# Shaping a nanobody against a plant BolA-like protein

A histidine, able both to stack and to hydrogen-bond, sits on a helix beside a strand in our target, a BolA-like protein from flowering plants (Mesangiospermae). What should a nanobody set against it?

Target sequence: MGVTKEQVESSLNSKLNPSHLEVTDISGGCGSSFAVEIVSEQFEGKKLLERHRMVNAALEEEMKEIHALSVKKAVTPEQWKKQQESNQSNPAA

Starting nanobody: QVQLVEYGGGSVQAGGYLRLSCVASGSTSSIDLMGWYRQAPGKERELVASILNYGMTLYADSVKGRFTISRDNAKNTVYLQMNSLKPEDTAVYYCAAARRGSTSFDYWGQGTQVTVSS

Structure prediction before any mutation:
């Protein structure tokens, strides 16, 4: 039941070409629930709703087998850089 | 034609919790994504969380770790559990729904006020 973390990573890498990708199995290793942080230049100019649909499309096959996936971060490289520079003060929204 | 009705708004002290619900009715078979927006006085409306039919969720960075979105497809209902509330969470919260494939929300509720006092 479920998919591997590596399967999720592979699909996201191939479809969204992220510059940073973090996939965590939050089901205790059972492969049924994941959290994702993804940084991709393909998110440029996209609002969060559209980014949500882009991630879902990239994982269409995997989502048939897993119970839950939570996108914790879906930002551009520029947004990611600003967030890291601002984490010592006030992060940007 | 889809109607969305929000429930569960109100006033609460900082550190408290509220649970919002949104019931969708009408021609709901084409809806595959529902979400919550909020708008504070003088601010632009912002997406707080969204959920797809298959359970993939996405959260705004400002509420990550504190809010949980869920849905009951049999009841056409989406929930927002809001924990560890802060005064900056004060806003009118709107339920919204999008048709399959749409990149913008097609239907909106009337909104429910959430007020968090310190």
């Amino acid at each position: 039941m479920g998919v591997t973390k590596e399967q999720v990573e592979s699909s996201l890498n191939s479809k969204l070409n992220p510059s940073h990708l973090e996939v965590t199995d939050i089901s205790g290793g059972c492969g049924s629930s994941f959290a994702v942080e993804i940084v991709s230049e393909q998110f440029e100019g996209k609002k969060l709703l559209e980014r949500h649909r882009m991630v879902n499309a990239a994982l269409e096959e995997e989502m048939k087998e897993i119970h839950a996936l939570s996108v914790k971060k879906a930002v551009t490289p520029e947004q990611w850089k600003k967030q890291q520079e601002s984490n010592q003060s006030n992060p940007a929204a | 034609q889809v109607q969305l009705v929000e429930y569960g708004g109100g006033s609460v002290q900082a550190g408290g919790y509220l649970r919002l619900s949104c019931v969708a009715s009408g021609s709901t078979s084409s809806i595959d994504l529902m979400g919550w927006y909020r708008q504070a006085p003088g601010k632009e409306r912002e997406l707080v969380a969204s959920i797809l039919n298959y359970g993939m969720t996405l959260y705004a960075d400002s509420v990550k770790g504190r809010f949980t979105i869920s849905r009951d497809n049999a009841k056409n209902t989406v929930y927002l559990q809001m924990n560890s509330l802060k005064p900056e969470d004060t806003a009118v919260y709107y339920c919204a729904a999008a048709r399959r494939g749409s990149t913008s929300f097609d239907y909106w509720g009337q909104g429910t006020q959430v007020t968090v006092s310190s």

Every structure and outcome here is computed, not measured. Numbering runs sequentially along each chain, without an antibody scheme, and residues belong to the binder unless marked as the target's.

The histidine is target H52. At the start, CDR2 surrounds it and pairs with the strand at target L69 and V71, while CDR1 and CDR3 meet target L49 and R53. Each design modifies the incumbent, the best so far.

## M56S/S102T

Q: M56S/S102T: good idea or bad idea for binding?

A: Bad idea; predicted binding drops. M56 in CDR2 nestles among target H52, V55, L59, M63, L69 and V71, while the backbone of S102 in CDR3 hydrogen-bonds to target R53. The new design cannot be placed reliably. Lost hydrophobic packing is plausible, but neither swap is isolated.

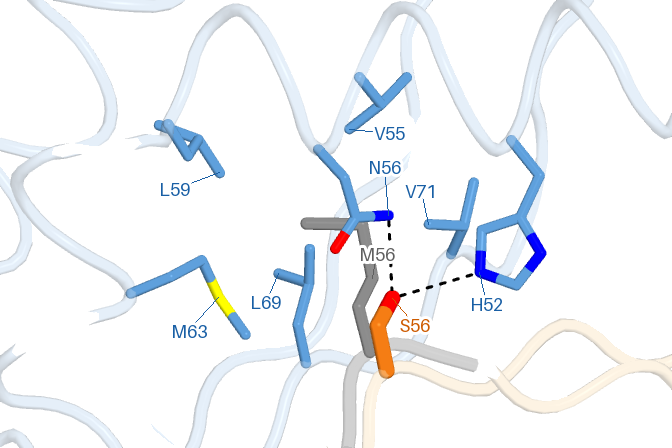
M56S near target H52, M63 and L69, with the old side chain gray, the new one orange and target residues blue. These views use one predicted model apiece and draw its polar contacts as dashes; the text goes by what most predictions agree on, which may be fewer bonds.

## R100K/F105Y

Q: Does R100K/F105Y make the binder less effective?

A: Yes, less effective, by prediction. In CDR3, R100 grazes target R53 and F105 rests on target L49. No dependable pose emerges, so we can only suspect that tyrosine's hydroxyl suits that greasy contact poorly.

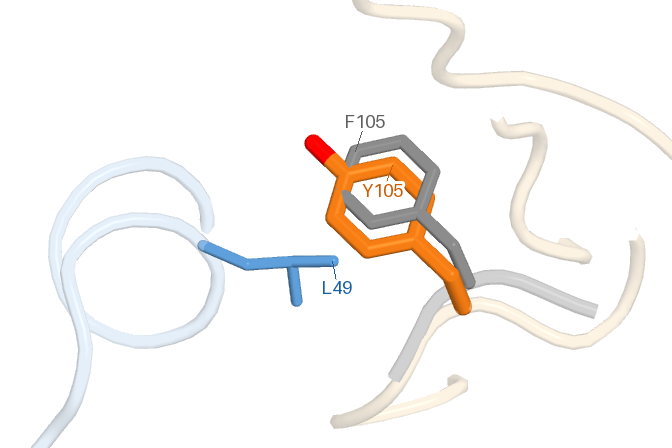
F105Y beside target L49.

## I51E/A98S

Q: Should we worry that I51E/A98S might wreck binding?

A: Binding is indeed predicted to worsen. I51 in CDR2 hardly reaches target H52, and A98 in CDR3 hardly reaches target R53. These contacts explain little, and the new pose is uncertain. Glutamate may disturb the nanobody's own packing.

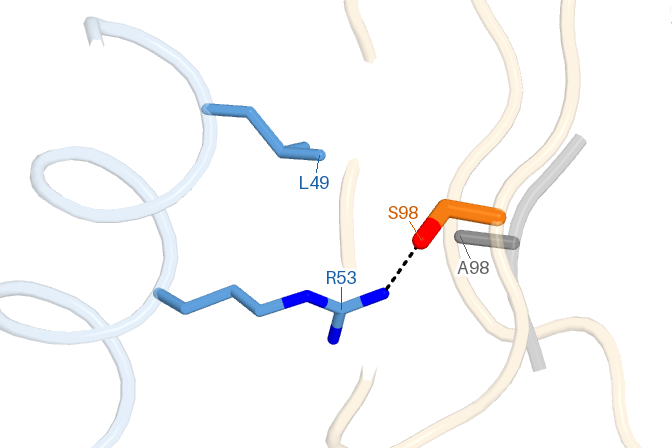
A98S with target L49 and R53.

## G101P

Q: Suppose we swap in G101P. Is that an upgrade?

A: No, a predicted downgrade. Either residue only brushes target R53 from CDR3. Elsewhere, K64 trades its salt bridge with target E37 for a hydrogen bond to target K72's backbone, and bonds to target S70 and V71 disappear. Proline's rigidity may shift the whole fit.

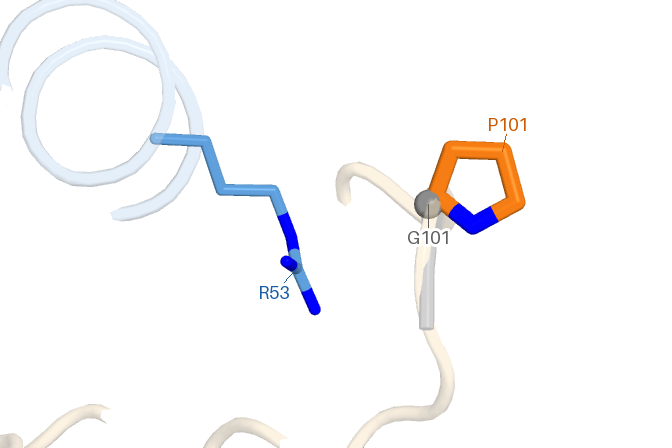
G101P next to target R53.

## S50H/Y54N

Q: Would S50H/Y54N help or hurt the interaction?

A: Help, the prediction says. In CDR2, S50's hydrogen bond to target H52 gives way to H50 packing against target L49. Y54 only skims target M63 and H67, whereas N54 hydrogen-bonds to target N56, as amides readily do. L47 and L58 lose contact with target L48. Either swap could carry the gain, and both enter the incumbent.

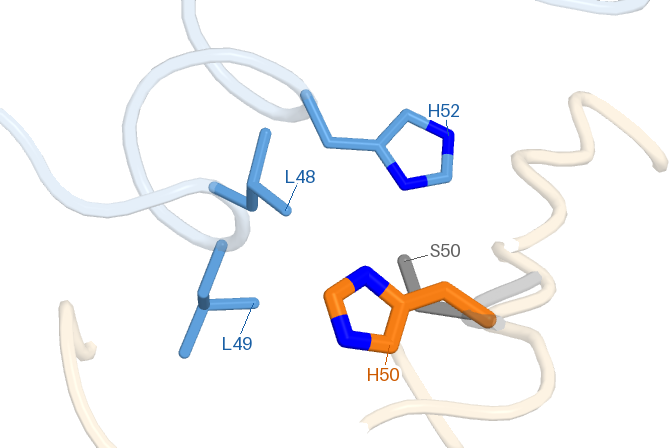
S50H among target L48, L49 and H52.

## L33K

Q: After L33K, does binding go down?

A: Yes, predicted binding falls sharply. L33 in CDR1 lies against target L49 and R53; with lysine, no convincing pose remains. A positive charge between a leucine and an arginine probably suits neither neighbor.

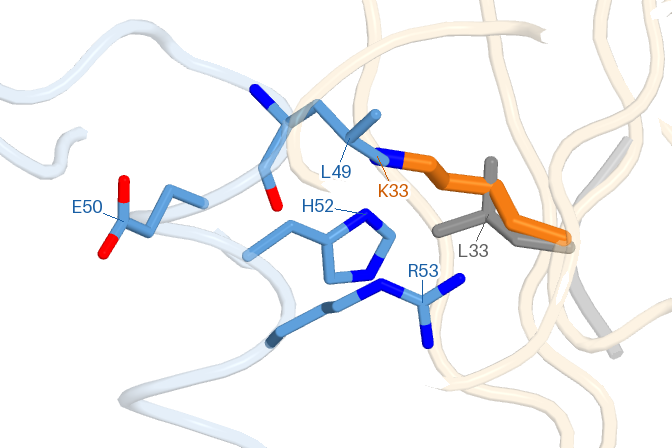
L33K, laid onto the earlier design's pose, with target L49, E50, H52 and R53.

## H50Y/R100K

Q: Is H50Y/R100K a good idea or a bad one?

A: Bad; modelled binding drops steeply. H50 leans on target L49, and R100 is marginal to target R53. The new arrangement is unresolved. Tyrosine may be too large here, although R100K, also present in an earlier losing pair, cannot be cleared.

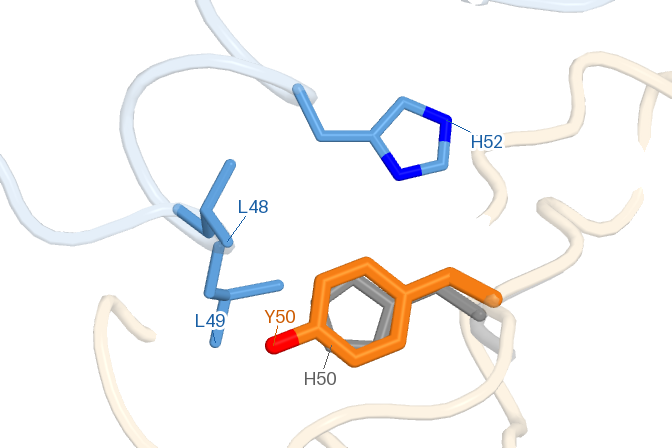
H50Y beside target L48, L49 and H52.

## M56N

Q: Does M56N render the binder less effective?

A: Yes, far less, as computed. Methionine reaches the hydrophobic pocket lined by target V55, M63, L69 and V71, while the asparagine design finds no trustworthy placement. Its amide probably costs too much to bury without well-aligned hydrogen bonds.

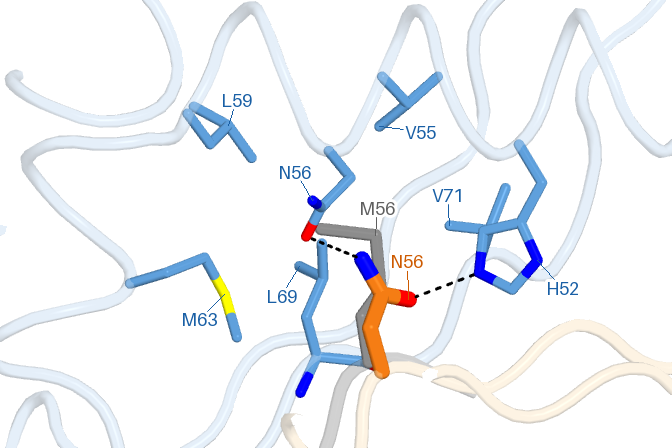
M56N amid target H52, V55, M63, L69 and V71.

## G101Y/S102W

Q: Is there reason to worry about G101Y/S102W?

A: Yes, binding is predicted to worsen greatly. Position 101 still grazes target R53, and position 102 keeps its backbone bond to it. T103 leaves target E50 and K64 nears the like-charged target K73, though packing on target L48 returns. Neither ring gains a contact, but the size of the loss is unexplained.

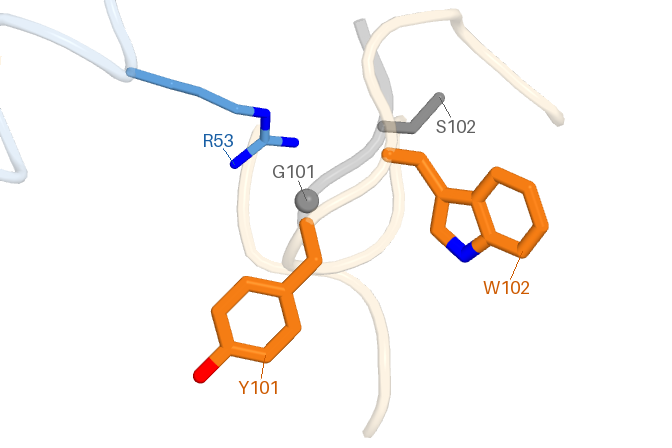
G101Y and S102W near target R53.

## M56S/R100S

Q: Suppose someone makes M56S/R100S. Would that be an upgrade?

A: No, a downgrade in predicted binding. S56 hydrogen-bonds to target H52, N56 and the backbone of target L69, but of methionine's broad packing it keeps only target L69. Position 100 stays peripheral, and K64 approaches target K73. Here the new bonds may not repay the lost packing, though R100S could contribute.

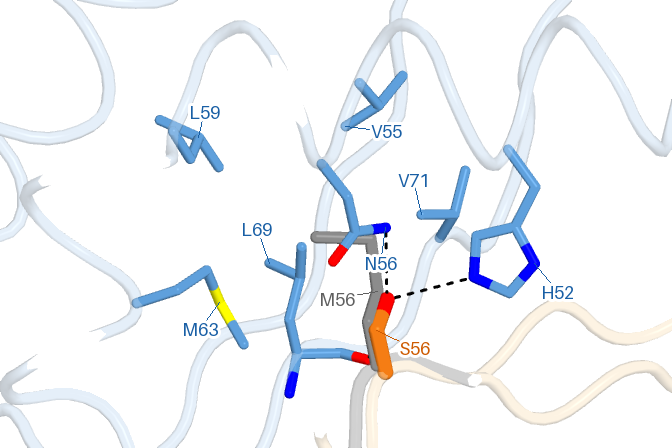
M56S with target H52, N56, M63 and L69.

## L58I/R99W

Q: Does L58I/R99W help or hurt?

A: It is expected to hurt. I58 in CDR2 keeps leucine's contacts with target H52 and V71 and adds target L48. W99 in CDR3 retains the backbone bond to target R53. Apart from K64 nearing the positive target K73, the contacts offer little explanation.

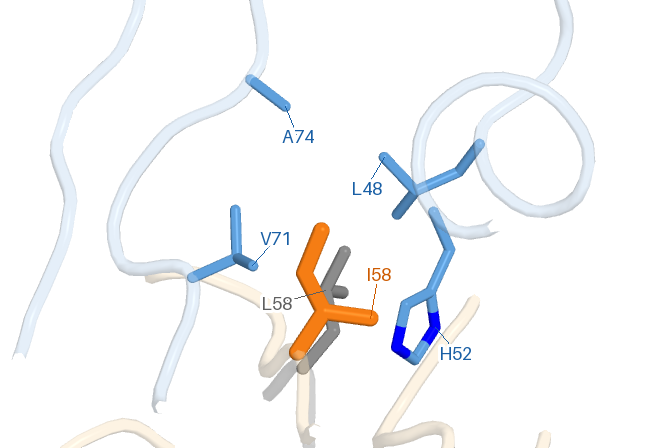
L58I against target L48, H52 and V71.

## L58N

Q: Does binding go down after L58N?

A: Yes, a long way down in the prediction. Leucine covers target H52 and V71, spanning helix and strand; asparagine yields no reliable pose. The two are similar in shape, so hydrophobicity is probably what matters.

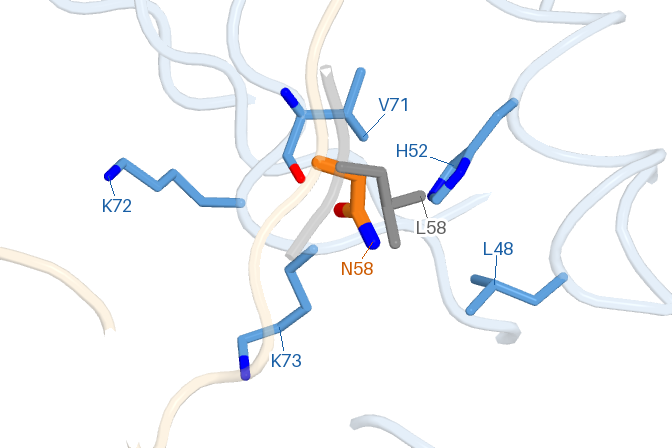
L58N near target L48, H52 and V71.

## T57Y

Q: T57Y: good idea or bad?

A: Good idea; predicted affinity rises. This CDR2 position keeps its backbone bonds to target L69 and V71, and tyrosine adds packing against target L69 and S70. G55 gains a backbone bond to target L69, and L33 reaches target H52. The ring seems to brace the strand pairing. T57Y joins the incumbent.

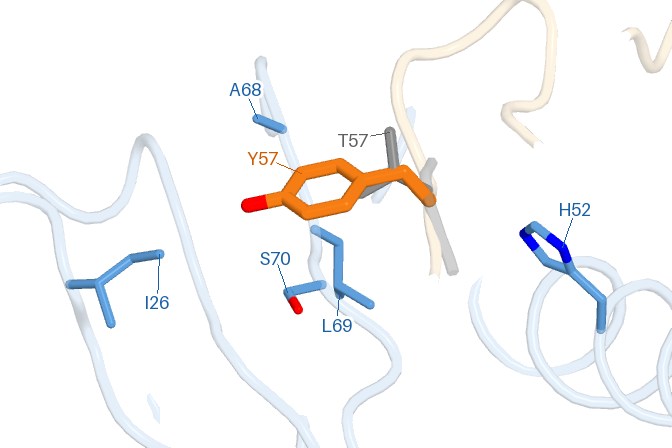
T57Y alongside target A68, L69 and S70.

## L33F/M56H

Q: Is the binder less effective with L33F/M56H?

A: Yes, it is predicted to be much less effective. L33 contacts target L49 and H52, and M56 occupies the pocket by target M63. Their replacements leave the pose in doubt. Rigid rings may fit badly at either position.

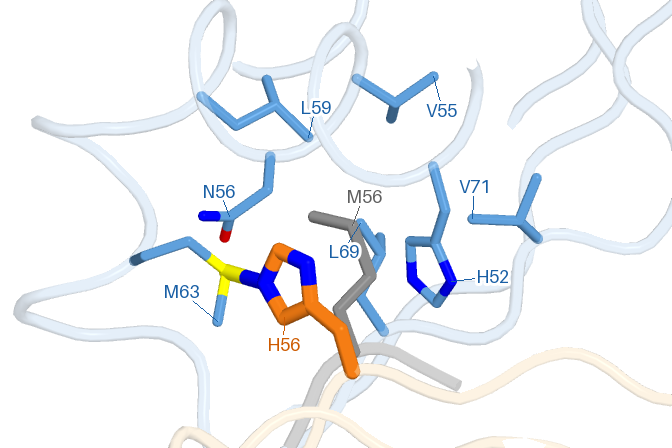
M56H among target H52, V55, M63 and L69.

## H50L/Y57M

Q: Should H50L/Y57M worry us?

A: Yes, binding is expected to weaken. Position 50 moves its packing from target L49 to target H52. M57 keeps the backbone pairing and touches target S70, but no longer packs against target L69, and G55's bond there goes too. Those losses may outweigh a regained salt bridge from D61 to target K73.

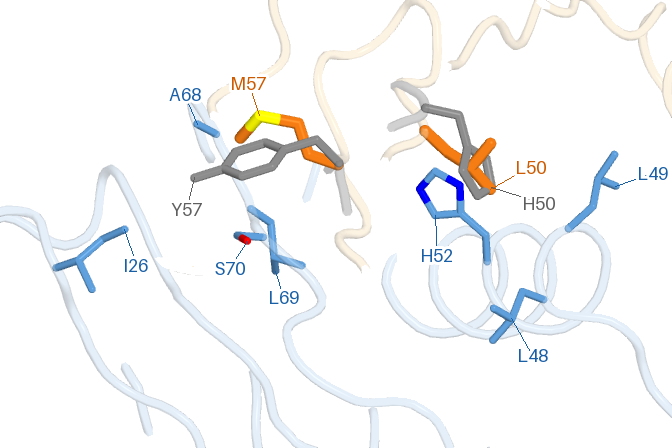
H50L and Y57M with target L49, H52, L69 and S70.

## N54K/S102W

Q: Say we swap in N54K/S102W. An upgrade?

A: No, a large predicted downgrade. N54 hydrogen-bonds to target N56 and lies against target M63; lysine gives up both and merely skims target H67. W102 preserves the backbone bond to target R53. The lost contacts implicate N54K, but S102W has now appeared in two steep losses.

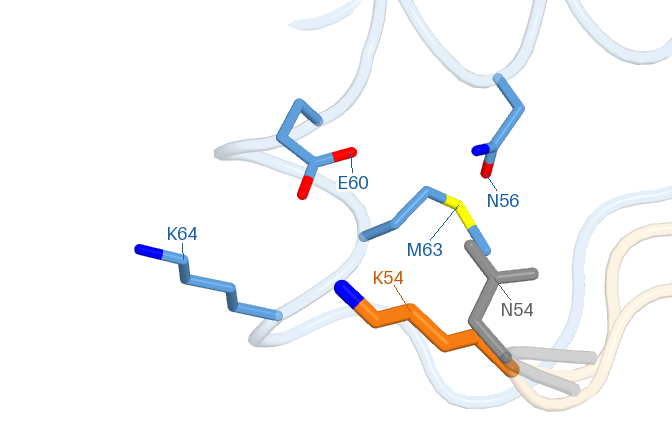
N54K near target N56, E60 and M63.

## L52F/M56S

Q: Would L52F/M56S help or hurt?

A: Help, and greatly, by prediction. In CDR2, L52 touches target H52 and N56, whereas F52 spreads across target L49, H52 and R53. S56 surrenders most of the pocket packing but hydrogen-bonds to target H52 and N56. L58 regains target L48, while L33 stops packing against target H52, H50 leaves target L49, and N54 loses its bond to target N56.

M56S appears in two earlier losing pairs, which points toward L52F or the combination: perhaps a small serine lets the ring settle onto the helix. The incumbent has also changed since then, and L52F is never tested alone. Both swaps carry forward.

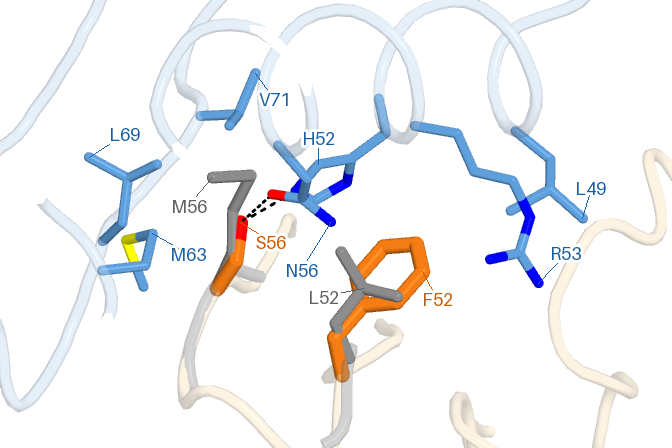
L52F and M56S with target L49, H52, R53, N56 and L69.

## F52T/R100E

Q: After F52T/R100E, does binding fall?

A: Yes, computed binding plunges. F52 covers target L49, H52 and R53, while R100 scarcely meets target R53. The design has no credible pose. Threonine probably cannot replace the ring's broad surface, though the charge reversal may also matter.

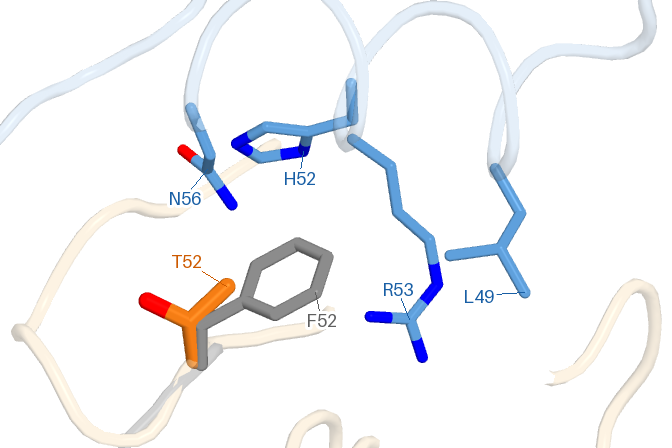
F52T, laid onto the earlier design's pose, with target L49, H52 and R53.

## G55N/S56G

Q: Good idea or bad idea: G55N/S56G?

A: Bad idea; predicted binding drops heavily. N55 in CDR2 keeps the backbone bond to target L69, adds a bond to target H67's backbone and touches target A68. N54 also regains target N56. But G56 loses serine's bonds to target H52 and N56 and its packing against target L69, which may outweigh those gains.

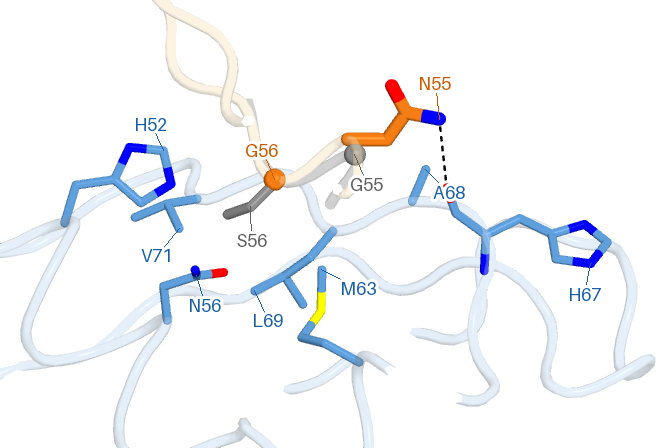
G55N and S56G among target H52, N56, H67, A68 and L69.

## What this target wants

The best design carries S50H/L52F/Y54N/M56S/T57Y, all in CDR2, and is predicted to bind far better than the start, with a confidently modelled interface.

Final sequence: QVQLVEYGGGSVQAGGYLRLSCVASGSTSSIDLMGWYRQAPGKERELVAHIFNNGSYLYADSVKGRFTISRDNAKNTVYLQMNSLKPEDTAVYYCAAARRGSTSFDYWGQGTQVTVSS

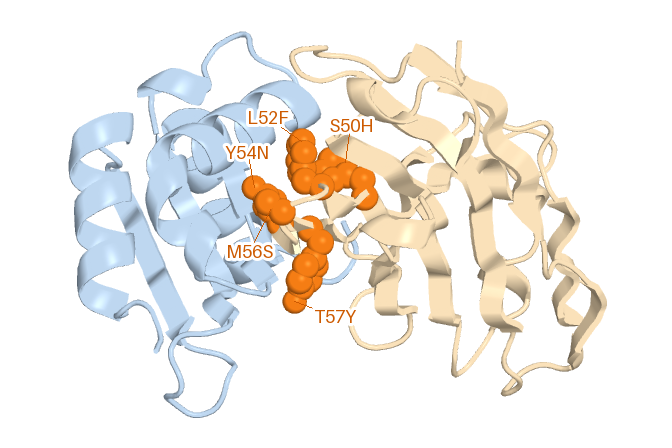
The whole final complex, with the target pale blue, the binder pale orange and side chains that differ from the start as orange spheres.

The predictions favor a CDR2 that holds helix and strand together. On the helix, they favor an aromatic F52 over target L49, H52 and R53, with hydrophobic L33 and F105 against target L49. H50 now hydrogen-bonds to target H52, N54 rests on target M63, and D32 forms a salt bridge with target R53.

Along the strand, they favor backbone pairing through G55 and Y57, a ring at 57 over target L69 and S70, and leucine at 58 against target L48 and V71. Position 56 depends on context: methionine fares best in designs with L52, while a small, hydrogen-bonding serine succeeds alongside F52.

They disfavor lysine at 33, asparagine at 56 or 58, and proline at 101. Paired swaps also caution, less certainly, against shrinking 52, removing the side chain at 56, placing lysine at 54 or adding bulky rings to CDR3, which holds target R53 through its backbone.